The target is a bacterial protein containing a DUF5659 domain, and the binder is an antibody Fv made of a VH and a VL. Every structure and binding effect described here is calculated; none has been measured.

Target sequence: MHTQPNKITFPTDNFQLACYLISEAIPLHSVDKANPRRVVFVFEESEQRKALTQKFLAYKALVEPHRFFSAQKDLKQLIYQNR

Starting design, VH then VL: VH: EVQLVESGGGLIQPGGSLRLSCSASEFTLSSYAMTWVRQAPGKGLEWVSIIFPNGNTNYADSVKGRFSISRDDSRNTLYLQMNSLRAEDTAVYYCARDSESPSSGYFNYYMDIWGQGTMVTVSS VL: QSALTQPPSASGSPGQSVTISCTGTRSDVGDFNYVSWYQQHPGKAPKLIISENSKRPSGVPARFSGSKSGNRASLTVSGLQTEDEADYYCSSFLHPLFITVFGTGTKVTVL

Modelled complex:
Amino acid sequence: MHTQPNKITFPTDNFQLACYLISEAIPLHSVDKANPRRVVFVFEESEQRKALTQKFLAYKALVEPHRFFSAQKDLKQLIYQNR
Amino acid sequence: EVQLVESGGGLIQPGGSLRLSCSASEFTLSSYAMTWVRQAPGKGLEWVSIIFPNGNTNYADSVKGRFSISRDDSRNTLYLQMNSLRAEDTAVYYCARDSESPSSGYFNYYMDIWGQGTMVTVSS
Amino acid sequence: QSALTQPPSASGSPGQSVTISCTGTRSDVGDFNYVSWYQQHPGKAPKLIISENSKRPSGVPARFSGSKSGNRASLTVSGLQTEDEADYYCSSFLHPLFITVFGTGTKVTVL
């Protein structure tokens, strides 16, 4: 019997998709830097995350510019915080 | 005046359920991120949950899977559905309106309007 | 654990200055971008007194000021008055994790 909650996640190395998801308030779960040439952004899975990714892949995504820019700045800060 | 009023607190047994309401006056609740914060007697403030204008939500790990934040835009009311209540959920529950800084270049929220709080006691 | 640590208490006589620190402790967060401060009198709801590190909302006395450098934020109450006796909490919204953290709280006593 499991006593620990299982979390389903969505990993992506697509920086633009990660910025889009964050700009739509999809919480970032973690950043996997095990391969320094290919940083992986890990999100919590949800139906909204799936729907937004479909919009992104179909070239139908629309963003609020300030939120997208803020997402980009914050992701870059997280990428570089381990120096 | 801009105001938030919580209701629905009370005494409940462990394992029970309770729904808190937060009525907003003189602003459109769905245009803002809205937050629940709780405070156990004699303790500090603890963030519980947030709902964003687009309907996305997030929760503190301590309540994830048990609590659900929602809103009814036609009634301008925020809700917190609390299931599987435990003694450690005993607290005053505040709702708060989050304001966002558009000039910072960084995504930031702070709670500019707070309700008076409603007390939830979970006891056998 | 809490990502923001405050001293549990601070005190001063009327007219003195009191400074409260708020220090980030989570290694996975890095520098906090913005910190807000809340004042809470006994039995009352918290009230915003500083936003965006140093901005003072309308109606908050000028003797309250805030600053931030790196993972350390400070709230200073200059010219301490008896009504400033309260609990003070710092807070930050952790983007892109979309969580809010509160500091551990500081009780300010006016002697």
């Amino acid at each position: 019997m499991h006593t620990q909650p299982n979390k389903i996640t969505f990993p992506t190395d697509n920086f633009q998709l990660a910025c889009y998801l964050i700009s739509e308030a999809i919480p970032l779960h973690s950043v996997d830097k095990a391969n320094p040439r290919r940083v992986v952004f890990v999100f919590e899975e949800s139906e909204q995350r799936k729907a937004l990714t479909q919009k992104f892949l179909a070239y139908k995504a629309l963003v609020e510019p300030h939120r997208f820019f803020s997402a980009q700045k914050d992701l870059k800060q997280l990428i570089y915080q381990n120096r | 005046e801009v105001q938030l009023v919580e209701s629905g607190g009370g005494l409940i047994q462990p394992g029970g359920s309770l729904r808190l309401s937060c009525s907003a006056s003189e602003f459109t609740l769905s245009s803002y991120a809205m937050t629940w914060v709780r405070q156990a007697p004699g303790k500090g403030l603890e963030w519980v949950s947030i709902i964003f204008p687009n309907g996305n939500t997030n929760y503190a790990d301590s309540v994830k899977g048990r609590f659900s934040i929602s809103r009814d835009d036609s009634r301008n009311t925020l809700y917190l559905q609390m299931n599987s209540l435990r003694a450690e959920d005993t607290a005053v529950y505040y709702c708060a309106r989050d304001s966002e800084s558009p000039s910072s270049g960084y995504f930031n929220y702070y709670m500019d309007i707070w309700g008076q709080g409603t007390m939830v006691t979970v006891s056998s | 654990q809490s990502a923001l640590t405050q001293p549990p208490s601070a005190s001063g006589s009327p007219g003195q200055s009191v400074t409260i620190s708020c220090t980030g402790t989570r290694s996975d967060v890095g520098d906090f971008n913005y910190v807000s401060w809340y004042q809470q009198h006994p039995g009352k709801a918290p009230k915003l007194i500083i936003s965006e590190n140093s901005k003072r909302p309308s109606g908050v006395p000028a003797r309250f000021s805030g600053s931030k450098s790196g993972n350390r934020a400070s709230l200073t109450v200059s010219g301490l008055q008896t009504e400033d006796e309260a609990d003070y909490y710092c807070s930050s919204f952790l983007h892109p994790l979309f969580i809010t953290v509160f500091g551990t709280g500081t009780k300010v006593t006016v002697l």

Residues are numbered sequentially along each chain, not by an antibody scheme.

In the starting model, the VH covers one side of the site. In CDR-H2, F52 packs against target A25, while N54 and N56 hydrogen-bond to target E24. Framework D61 and K64 form salt bridges with target K7 and E44. In CDR-H3, E100 pairs with target R67, and F107 lies against that same residue. The VL covers a greasier patch: H95, P96 and F98 in CDR-L3 meet target I22, A25, I26, P27, L28 and L78, with the acidic D74 close by. This starting design is the first current lead.

### VL H95→F

The first variant replaces H95, in CDR-L3, with phenylalanine. It is predicted to boost binding and becomes the current lead. H95 packs on target I22, A71 and D74 and hydrogen-bonds to D74. F95 gives up that hydrogen bond but still packs on I22 and D74. The whole pose shifts, and VH F107 now reaches I22 and A71. A nonpolar ring probably suits I22 better than histidine does, though the shift makes the gain hard to pin on one contact.

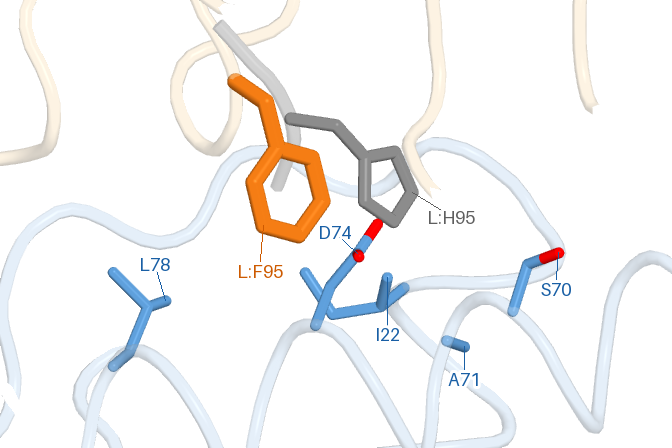
VL H95→F beside target I22, S70, A71, D74 and L78, with the old side chain in gray, the new one in orange and the target's residues in blue. Here and below, any dashes link polar atoms that lie close in one sampled model; the text counts only contacts that most of the models share.

### VH F107→V / VL F95→L

This variant trims two phenylalanines, one in CDR-H3 and one in CDR-L3. It is predicted to diminish binding greatly, so the current lead stays. F107 packs on target I22, S23, R67, S70 and A71, and F95 on I22 and D74. The model finds no trustworthy placement for the variant, so its new contacts can't be read. Both replacements are smaller and lack a ring, which may leave the site underfilled, but the pair doesn't show which loss matters more.

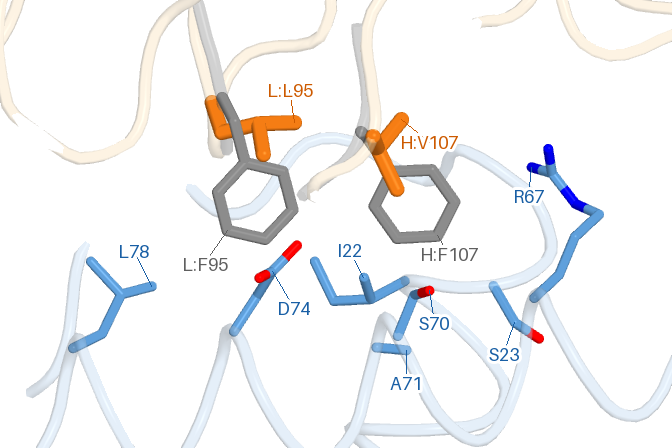
VH F107→V and VL F95→L, laid onto the earlier design's pose, near target I22, S23, R67, S70, A71, D74 and L78.

### VL P96→N

Here asparagine replaces P96 in CDR-L3. The change is predicted to diminish binding severely, and the current lead is kept. P96 packs on target L28 and L78, and its backbone hydrogen-bonds to the backbone of L28. With N96, the complex has no reliable modelled pose. A polar side chain is probably a poor match for two leucines.

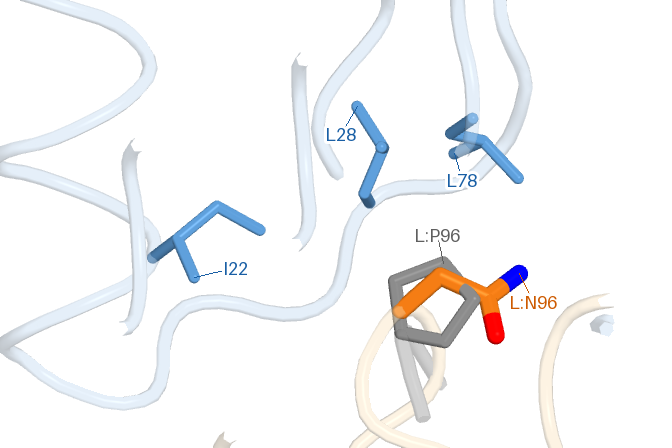
VL P96→N near target I22, L28 and L78.

### VL F98→I

F98, also in CDR-L3, becomes isoleucine. Binding is predicted to diminish by a wide margin, and the current lead is unchanged. F98 packs on target I22, A25 and I26. Isoleucine is nonpolar too, so greasiness alone doesn't seem to be enough; the missing aromatic ring is the likelier problem. The variant's pose is too uncertain to show what I98 touches.

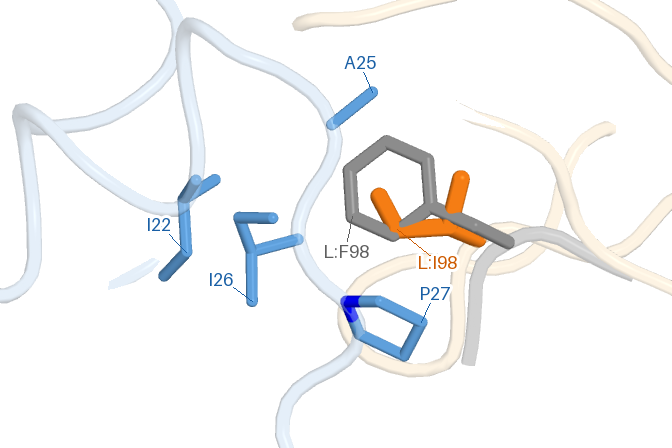
VL F98→I near target I22, A25, I26 and P27.

### VH Y109→W / VL F95→N

This variant enlarges an aromatic residue in CDR-H3 and puts a small polar one at position 95 of CDR-L3. It is predicted to diminish binding heavily, and the current lead stands. Y109 makes only slight contact with target R67, whereas F95 packs on I22 and D74. Asparagine probably gives I22 a less suitable partner, but the tryptophan may contribute as well. Without a dependable pose, the two effects can't be separated.

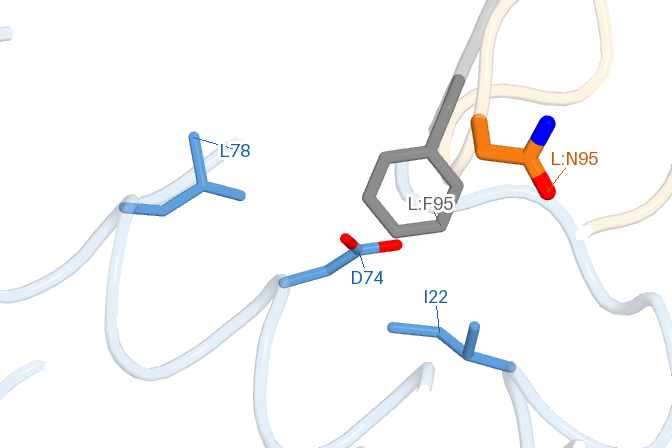
VL F95→N near target I22, D74 and L78.

### VH G105→H / VL L97→Y

Two larger side chains come in together, one in CDR-H3 and one in CDR-L3. The pair is predicted to diminish binding drastically, so neither is carried forward. G105 has no lasting contact with the target, and L97 only grazes P27, L28 and H29. Added bulk may disturb the fit, but the modelled pose is too unsure to confirm this or to say which replacement is responsible.

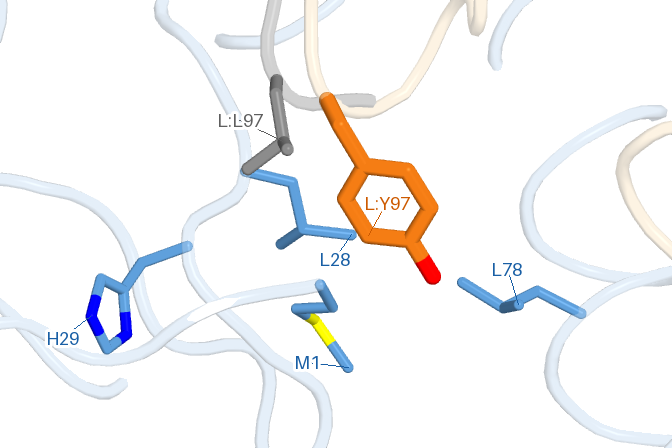
VL L97→Y near target M1, L28, H29 and L78.

### VL G30→K

Lysine replaces G30 in CDR-L1. The variant is predicted to diminish binding, though less sharply than the previous five, and the current lead remains. G30 has no steady target contact in this lead, and K30 merely brushes target L78. A charged side chain probably gains little from a leucine.

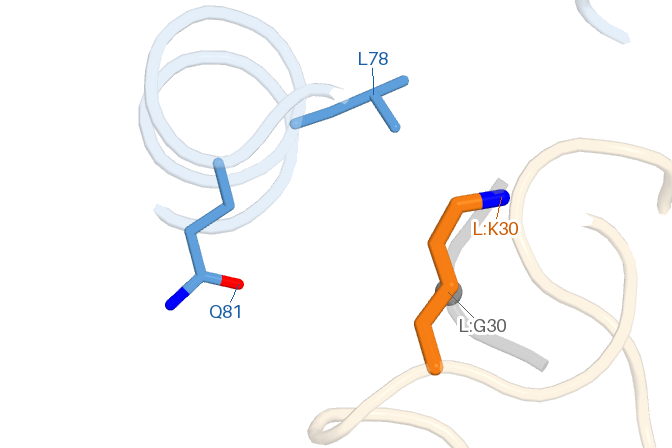
VL G30→K near target L78 and Q81.

### VL F98→L

Position 98 is changed again, this time to leucine. Binding is again predicted to diminish greatly, and F98 stays in the current lead. The phenylalanine's packing on target I22, A25 and I26 is at stake once more, and once more the variant lacks a confident placement. Like isoleucine, leucine is greasy but has no ring, which fits the idea that this pocket favors an aromatic side chain.

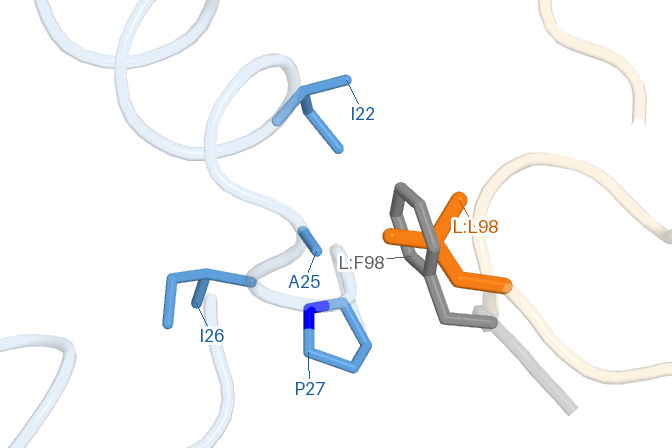
VL F98→L near target I22, A25, I26 and P27.

### VH Y109→G

Glycine takes the place of Y109 in CDR-H3, removing the whole side chain. This is predicted to diminish binding by a large amount, and the current lead holds. Y109 touches target R67 only lightly in this lead, so the direct contact doesn't explain so large an effect. The variant's own pose is unresolved and offers no further clue.

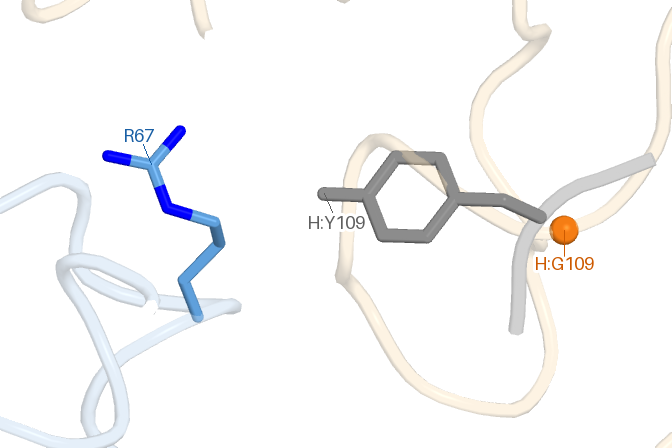
VH Y109→G near target R67.

### VH N56→V

Valine replaces N56 in CDR-H2. The variant is predicted to boost binding and becomes the current lead, now with VL F95 and VH V56. N56 packs only on target Q48; V56 packs on Q48 and also on A25 and I26. A nonpolar side chain likely suits those two residues better than asparagine does. VH K64 also no longer sits close to the like-charged K7.

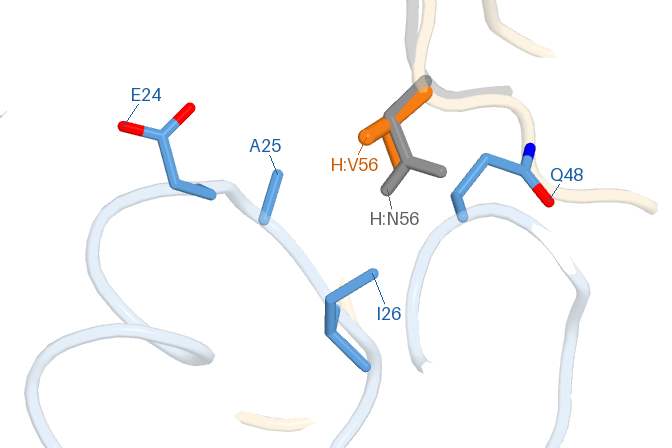
VH N56→V near target E24, A25, I26 and Q48.

### VH T57→K / VL I99→Q

Lysine enters CDR-H2 next to V56, and glutamine enters CDR-L3 next to F98. Together they are predicted to boost binding, and both join the current lead. The contacts don't explain why. T57 hydrogen-bonds to target Q48, while K57 barely meets it, and position 99 has no steady target contact before or after. The gain belongs to the pair, with no way to divide it.

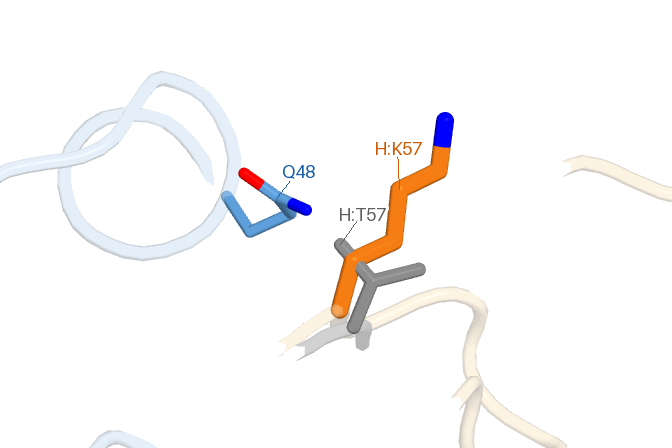
VH T57→K near target Q48.

### VL D31→G / VL F32→Y

Two neighbors in CDR-L1 change at once. The variant is predicted to diminish binding greatly, and the current lead is retained. F32 packs on target D74, Q77 and L78, but Y32 only skims Q77 and Q81. D31's faint contact with Q77 disappears as well. Losing the packing of F32 is a plausible cause, though D31→G may share the blame.

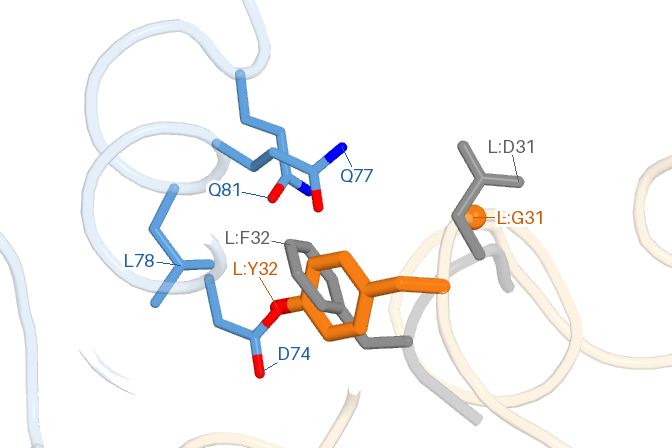
VL D31→G and VL F32→Y near target D74, Q77, L78 and Q81.

### VH S99→A / VH Y106→H

Both replacements lie in CDR-H3. The pair is predicted to boost binding and is carried into the current lead. Y106 packs on target H66 and R67, and its backbone hydrogen-bonds to R67. H106 gives these up for a hydrogen bond to D74, while VH F107 gains packing on R67. Polar histidine may suit the acidic D74, but S99→A, which touches nothing steadily in either form, could also contribute.

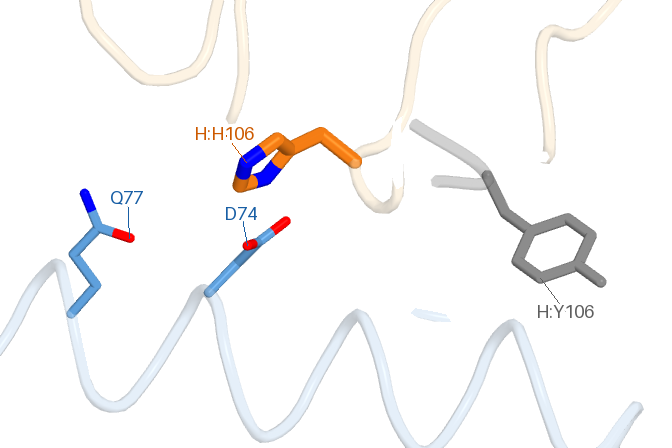
VH Y106→H near target D74 and Q77, with the old binder laid onto the new pose.

### VH V56→L / VL R26→L

Leucine is placed in both CDR-H2 and CDR-L1. The variant is predicted to diminish binding severely, and the current lead keeps V56 and R26. The contacts don't account for this: L56 packs on target A25, I26 and Q48, one residue more than V56, and L26 removes a like charge near target R83. More contact at position 56 evidently doesn't ensure better predicted binding.

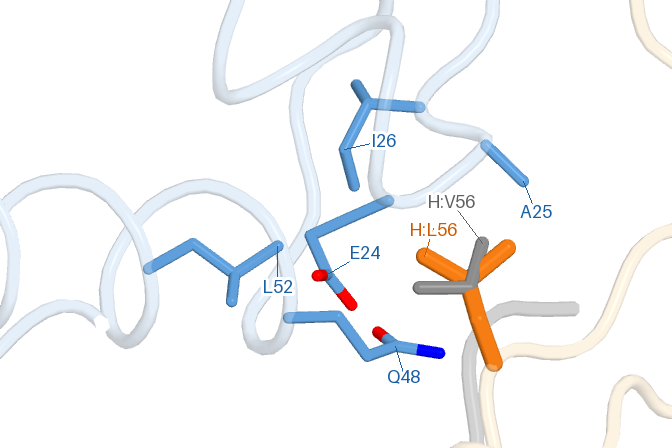
VH V56→L near target E24, A25, I26, Q48 and L52.

### VH G55→Y / VH V56→I

Two adjacent CDR-H2 residues become larger. Binding is predicted to diminish sharply, and the current lead is untouched. Y55 gains a backbone hydrogen bond to target Q48, and I56 adds packing on A25 to that on I26 and Q48. However, VH D61 loses its salt bridge with target K7. That loss may outweigh the gains, and the two replacements can't be judged apart.

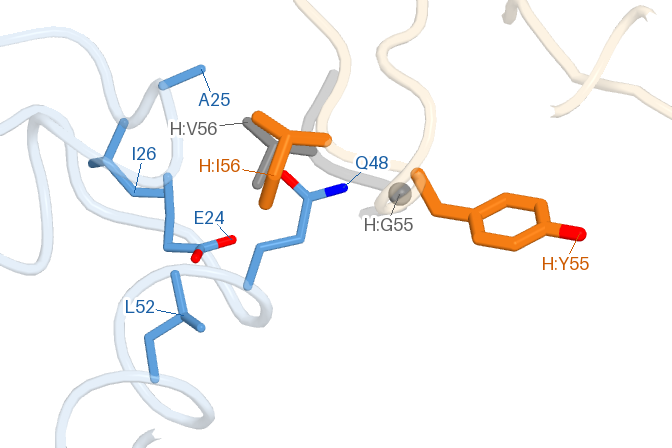
VH G55→Y and VH V56→I near target E24, A25, I26, Q48 and L52.

### VL F32→L / VL P96→N

This variant alters CDR-L1 and CDR-L3 together. It is predicted to diminish binding greatly, so the current lead stays. L32 keeps its packing on target Q77 and L78 but loses D74. N96 keeps the backbone hydrogen bond with L28, and its side chain adds another to L28's backbone, yet packing on L78 is lost. The added hydrogen bond probably doesn't make up for the lost packing.

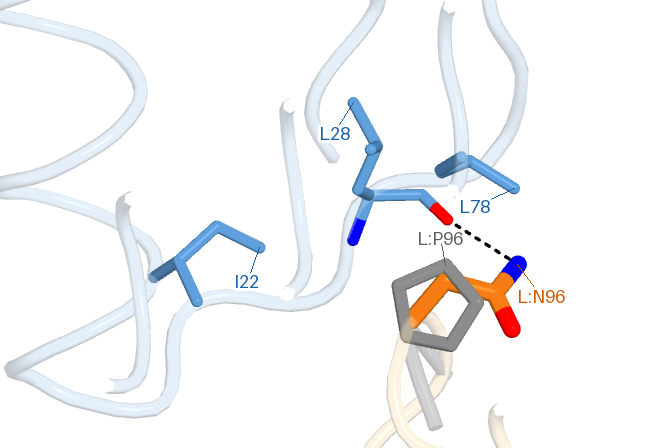
VL P96→N near target I22, L28 and L78.

### VH N58→R / VL F95→N

Arginine enters CDR-H2 and asparagine CDR-L3. The pair is predicted to diminish binding heavily, and the current lead is kept. R58 packs on target P27, which N58 only brushes, but N95 barely reaches D74, where F95 packs on I22, D74 and L78. The pose also shifts, and VH N54 loses both hydrogen bonds to E24. Losing the aromatic contact may matter, but the shift blurs each replacement's share.

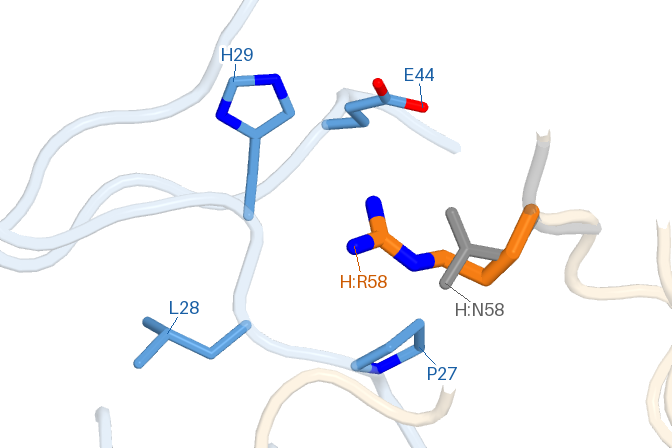
VH N58→R near target P27, L28, H29 and E44, with the old binder laid onto the new pose.

### The design that leads

The overall best carries VH N56→V, T57→K, S99→A and Y106→H, with VL H95→F and I99→Q. It is predicted to bind far better than the starting design, although its modelled interface earns only moderate confidence.

Final design, VH then VL: VH: EVQLVESGGGLIQPGGSLRLSCSASEFTLSSYAMTWVRQAPGKGLEWVSIIFPNGVKNYADSVKGRFSISRDDSRNTLYLQMNSLRAEDTAVYYCARDAESPSSGHFNYYMDIWGQGTMVTVSS VL: QSALTQPPSASGSPGQSVTISCTGTRSDVGDFNYVSWYQQHPGKAPKLIISENSKRPSGVPARFSGSKSGNRASLTVSGLQTEDEADYYCSSFLFPLFQTVFGTGTKVTVL

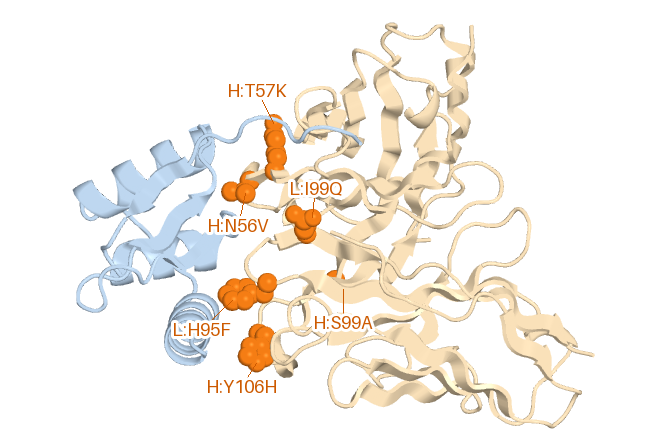
The whole final complex, with the target in pale blue, the binder in pale orange and the side chains that differ from the start as orange spheres.

### What this target wants

The predictions favor a VL with a greasy, largely aromatic surface against target I22, A25, I26, L28 and L78. The clearest case is position 98: keep phenylalanine, since isoleucine and leucine each fail there alone. Keep proline at 96 and avoid asparagine. At 95, phenylalanine is favored over histidine; leucine and asparagine also fare badly, but only alongside other changes. Phenylalanine at 32 looks worth keeping, with the same caution, and lysine at 30 is best avoided.

On the VH, a compact nonpolar residue suits position 56, where valine improves on asparagine. Leucine and isoleucine do poorly there, though never tested alone. Keep tyrosine at 109, where glycine is costly, and treat phenylalanine at 107 as probably important. Histidine at 106 offers a polar partner for target D74, but its benefit isn't separated from that of alanine at 99. Lysine at 57 and glutamine at 99 of the VL are likewise supported only as a pair.

The charged contacts, VH D61 with target K7, K64 with E44 and E100 with R67, persist in the final model and seem sensible to preserve, though no variant replaces them directly.